Scientist: This site on a DUF4286 family protein from Alphaproteobacteria mixes aromatic rings, charged side chains and exposed loop backbone. How does a helical minibinder satisfy such different chemistries at once?

The target sequence is: MIHMVMVDIAPEQEAAFNEWYENVHIPEILACPGWRAATRRLVDEGGPKYAALYEIDGPEVYDTPEFNAIKGFGPFTAFVTNFRRIRLKPIPGRPGDWVVAS

The starting binder, 91 residues long, is: SNQEVLLGEYLKIVAKVNLLMEVVDDKIDVLENKGKDVAKAEELFEAFQATYDEFQKAVGEGGELKEKIRLLKKAYKQLKEAEKVAKEIAK

In silico complex, binder last:
Amino acid sequence: MIHMVMVDIAPEQEAAFNEWYENVHIPEILACPGWRAATRRLVDEGGPKYAALYEIDGPEVYDTPEFNAIKGFGPFTAFVTNFRRIRLKPIPGRPGDWVVAS
Amino acid sequence: SNQEVLLGEYLKIVAKVNLLMEVVDDKIDVLENKGKDVAKAEELFEAFQATYDEFQKAVGEGGELKEKIRLLKKAYKQLKEAEKVAKEIAK
């Protein structure tokens, strides 16, 4: 299951936000039960500007003391705008594995 | 100054909305995964999202701080209603 977050960030906070996200937030999230992998991307066109994609076991990962302790964007929460959340489920009967080039 | 007070109020309410939105959205997903009927909570959350979209438009247009605060207070109230319904579903 993929959990996707998209945000804009106030320009004055952007550099610090990116450093915090990569060096603090992602490591804290990946230490939570059921959060398996993470990557961040710049959205090429339109918005929000940044996307974080997570591989998660399922919606139960939201209901843990570990994840509840770190929800939000820490010191940057007030400077986030256009906050969007999307979940991608496996297609019923399909494994949902990455298909890689040979 | 009055502008500094308004900015402080704005930063406080936007942070409350951003956090509560995540909390409520997560709770609805957990309940749905447990097989609960979440339709009412989802309806209320969609009403919040419509107000949040109005707020985002005001941000993009350089809207007045007082209007952005008004929209965020409305959005926060809508999130609290969705949270209340989600808590009832969880019982």

Colleague: It lays its first helix along the site, while its second helix meets the target around T81 to R84. Every structure and every effect on binding here is computed, not measured. Each trial makes substitutions in the best binder so far, the parent sequence, and is compared with it.

Scientist: What does M21Q/E22D do in the first helix?

Colleague: Predicted binding is sharply reduced. In the parent sequence both residues rest on target F83, and E22 also touches target K71 and hydrogen-bonds to the G72 backbone. The variant cannot be placed reliably. Added polarity at 21 or shorter reach at 22 could be responsible.

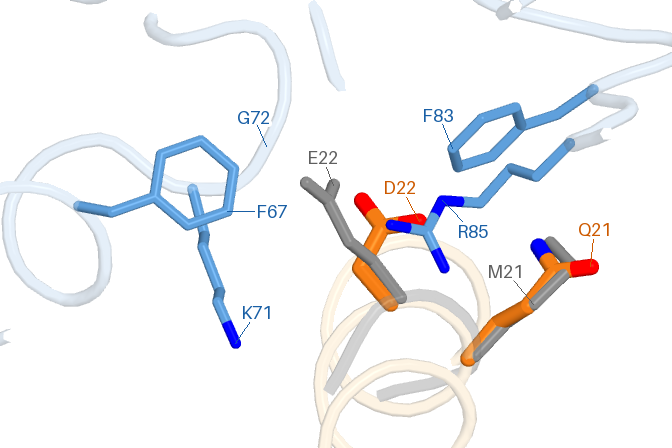
M21Q/E22D laid onto the parent pose, with old side chains gray, new ones orange, and target residues, including K71, G72 and F83, blue. Here and below, any dashes link polar atoms that lie close in one sampled model; the discussion ignores those that don't recur across predictions.

Scientist: And N33D, farther along that helix?

Colleague: It is computed to be strongly unfavorable. Binder N33 lies against target P59, but with aspartate no dependable complex emerges. The side chains are similar in size, so the new charge is the likely cause, perhaps through repulsion from nearby target E60.

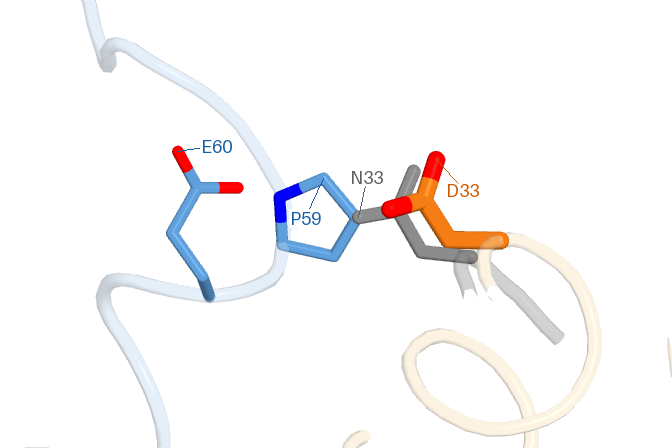
N33D beside target P59 and E60.

Scientist: How does D26M fare?

Colleague: The variant is predicted to bind more weakly. Binder D26 touches target Y62 and forms salt bridges with K71 and R85. Methionine lies against target Y62, F67 and R85, but that nonpolar contact apparently does not repay the lost charge pairing.

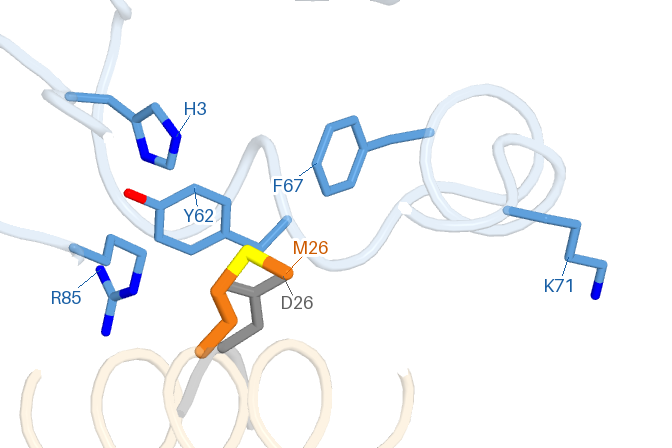
D26M with target Y62, F67, K71 and R85.

Scientist: What about V14L?

Colleague: Predicted affinity decreases steeply. Binder V14 sits against target A78, whereas the leucine variant has no trustworthy placement. The helices may approach too closely here for a longer side chain.

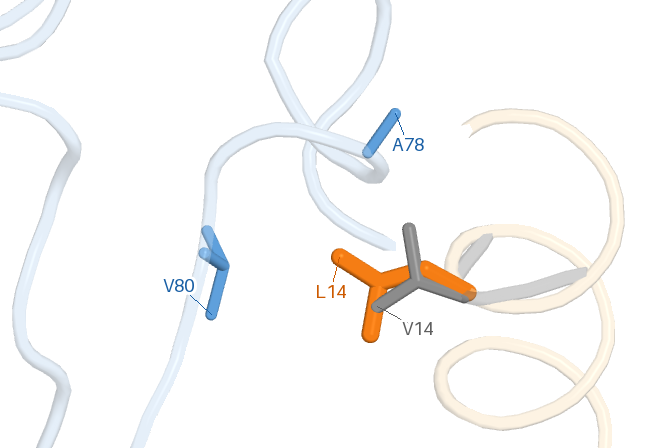
V14L overlaid on the parent pose, near target A78 and V80.

Scientist: What happens with N18F/N33A?

Colleague: The modelled interface deteriorates. Binder N18 hydrogen-bonds to the backbone of target T77 and V80. Phenylalanine cannot do that, and instead leans on target F73, T77 and F83. Binder A33 keeps the contact with target P59. The lost hydrogen bonds are a plausible cost, though this trial alone cannot separate the substitutions.

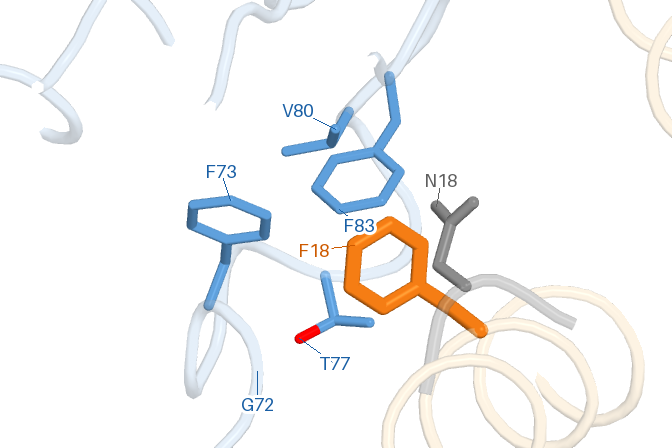
N18F with target F73, T77, V80 and F83.

Scientist: In the second helix, what does Y52L do?

Colleague: It is predicted to bind far more weakly. Binder Y52 only grazes target N82, F83 and R84, yet leucine leaves no convincing bound arrangement. Such light contacts do not explain so large an effect.

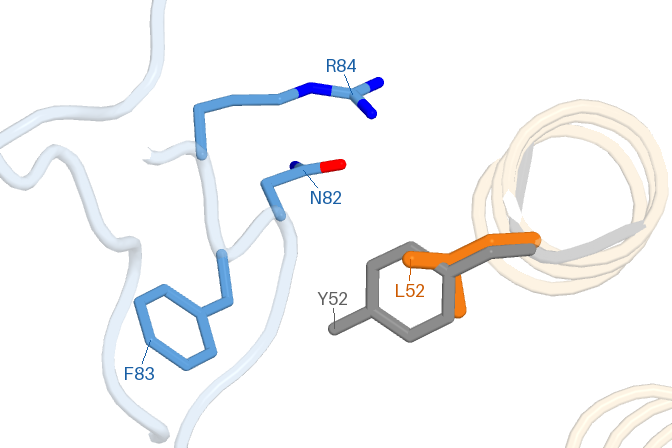
Y52L superimposed on the parent pose, beside target N82, F83 and R84.

Scientist: And N33A by itself?

Colleague: Predicted binding is greatly improved, and this becomes the parent sequence. Alanine touches target P59 just as asparagine does, so the contacts alone offer no explanation. A methyl group may suit the proline ring better than an amide or carboxylate, which must shed water to lie there. The result also points to N18F as the liability in the earlier pair.

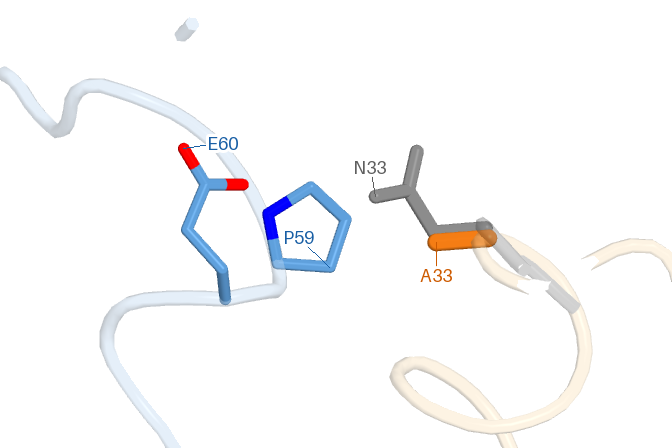
N33A next to target P59 and E60.

Scientist: On that background, what about E22M/D26I?

Colleague: The modelled interface deteriorates markedly. Binder M22 reaches target F73 and F83, and binder I26 meets target Y62, F67 and R85. However, position 22 loses its hydrogen bond to target G72, and position 26 its salt bridges. As with D26M, hydrophobic contact seems a poor replacement for the aspartate, although either substitution could contribute.

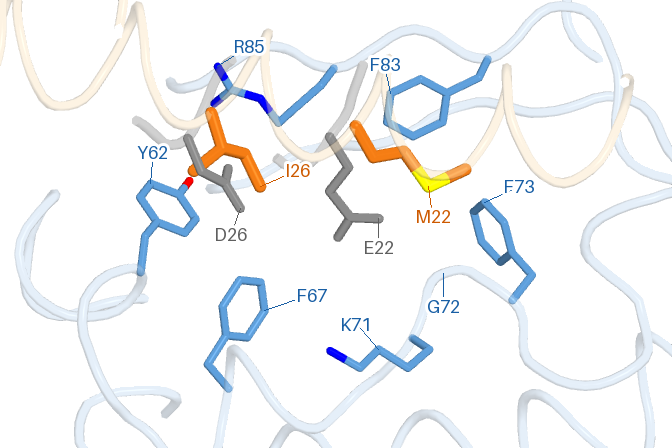
E22M/D26I among target Y62, F67, K71, G72, F73, F83 and R85.

Scientist: How does Q56N do in the second helix?

Colleague: Predicted affinity increases, so it joins N33A in the parent sequence. Asparagine keeps glutamine's hydrogen bond to the target N82 backbone and still rests on that residue, while giving up target T81. Perhaps the shorter side chain makes the same bond with less flexibility to lose.

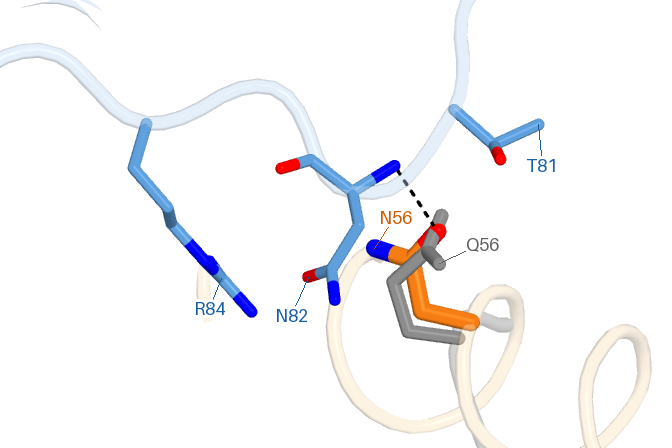
Q56N with target T81, N82 and R84.

Scientist: What comes of M21I?

Colleague: Predicted binding is essentially unchanged, and M21 stays. Both side chains lie against target F83, suggesting that the ring accepts either a flexible or a branched hydrophobic partner.

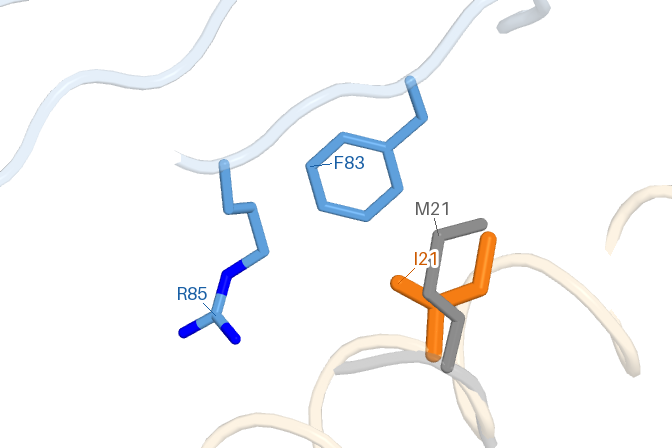
M21I beside target F83 and R85.

Scientist: And N18F as a single substitution?

Colleague: It is computed to be highly unfavorable. The ring spreads over target G72, F73, T77, V80 and F83, but the hydrogen bonds to the backbone disappear. Binder L11 and A15 also lose touch with target A78, so the bulk may lift that stretch of helix away.

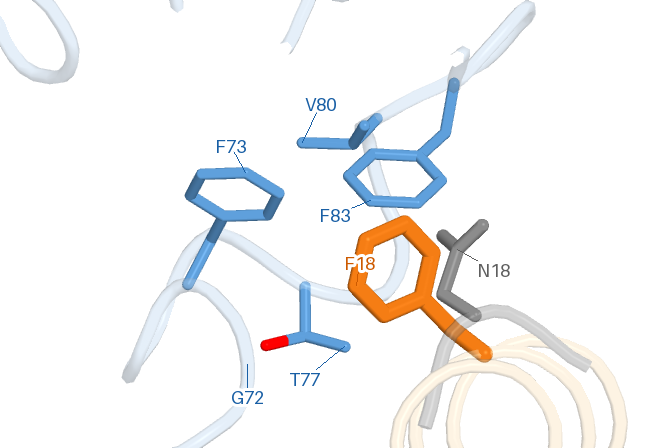
N18F among target G72, F73, T77, V80 and F83.

Scientist: What about N18D at the same position?

Colleague: Predicted affinity decreases greatly, and the variant has no reliable docked position. Aspartate resembles asparagine in shape but lacks the amide that can donate hydrogen bonds to the carbonyls of target T77 and V80. Together with N18F, this suggests that the position needs a compact donor.

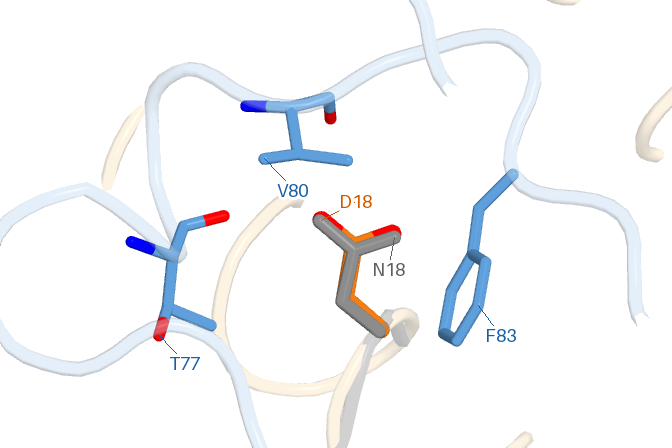
N18D laid onto the parent pose, near target T77, V80 and F83.

Scientist: What does E22P/D29T do?

Colleague: The variant is predicted to bind more tightly, and both substitutions enter the parent sequence. Position 22 gives up target K71 and G72, but proline fits against F83 and R85, with a hydrogen bond from its backbone to R85. Binder T29 still touches target Y62 and R87, exchanging the R87 salt bridge for a hydrogen bond. Meanwhile binder D26 loses its salt bridge to target K71.

Proline usually strains a helix, but here its compact ring may let the binder settle around target R85. Neither substitution appears alone, so the credit belongs to the pair.

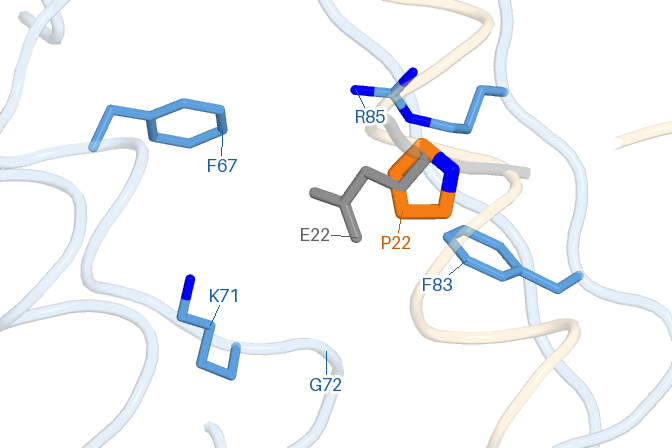
E22P with target K71, G72, F83 and R85.

Scientist: How does A15E fare?

Colleague: Predicted affinity stays about level, so A15 remains. Alanine touches target A78, and glutamate extends to T77 as well. Its charge can probably stay in water, costing little and adding little.

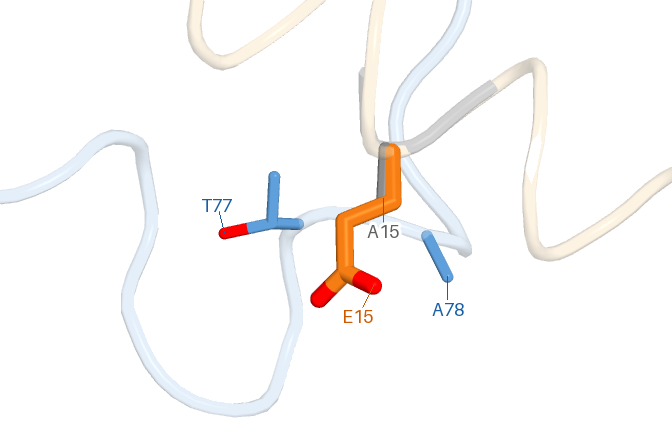
A15E beside target T77 and A78.

Scientist: And A15N/K34H?

Colleague: The pair is computed to be roughly neutral and is not kept. Binder N15 reaches target T77 as well as A78. Binder K34 only brushes target D63, and histidine finds no consistent partner, which suggests that position 34 is peripheral.

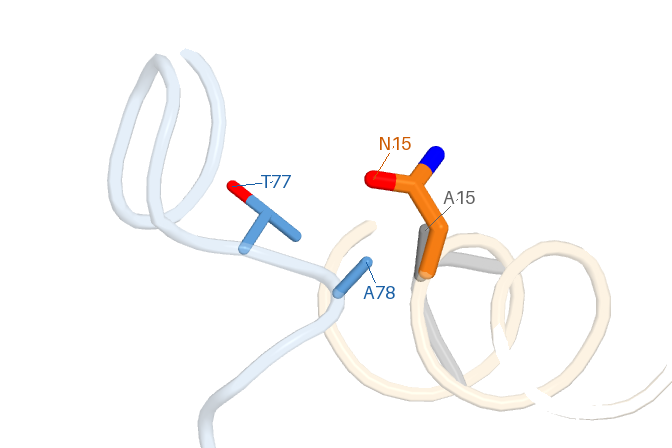
A15N next to target T77 and A78.

Scientist: What about V30I?

Colleague: The modelled interface is about as good as before, and V30 is retained. Either side chain rests on target Y62 and D63, so the extra carbon appears to be tolerated without finding a new partner.

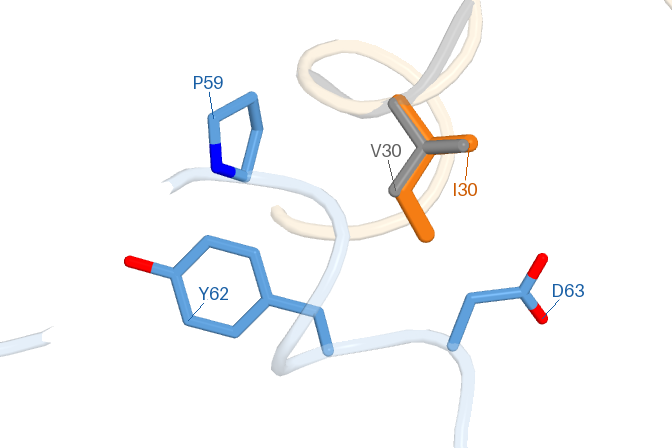
V30I with target P59, Y62 and D63.

Scientist: Which design ranks best overall?

Colleague: The one carrying E22P/D29T/N33A/Q56N. It is predicted to bind far more tightly than the start, and its interface is modelled with confidence.

Its sequence is: SNQEVLLGEYLKIVAKVNLLMPVVDDKITVLEAKGKDVAKAEELFEAFQATYDEFNKAVGEGGELKEKIRLLKKAYKQLKEAEKVAKEIAK

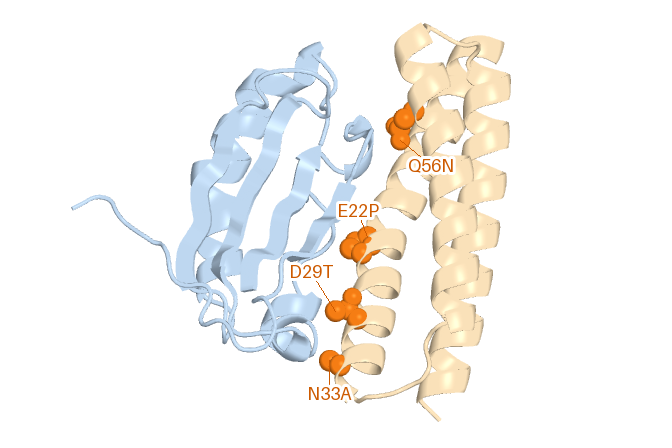
The whole final complex, with the target pale blue, the binder pale orange, and the side chains that differ from the start as orange spheres.

Scientist: So what does this target want from a binder?

Colleague: The predictions favor short amides facing exposed backbone: binder N18 for target T77 and V80, and binder N56 for target N82. They favor compact nonpolar residues at 14 and 33, with valine against target A78 and alanine against target P59, and a hydrophobic residue at 21 over target F83. Tyrosine is preferred to leucine at 52, where in the final model it hydrogen-bonds to the backbone of target N82 and F83.

Around target Y62, R85 and R87, they favor aspartate at 26 and the pairing of P22 with T29. Binder D25 and D53 also form salt bridges with the target's arginines, though no trial tests them. Binder positions 15, 30 and 34 tolerate the substitutions tried.

The predictions argue against leucine at 14, an aromatic or acidic residue at 18, an acid at 33, and the combination M21Q/E22D. They also discourage giving up the polar interactions at 18 and 26 for larger hydrophobic side chains, even when those touch more of the target.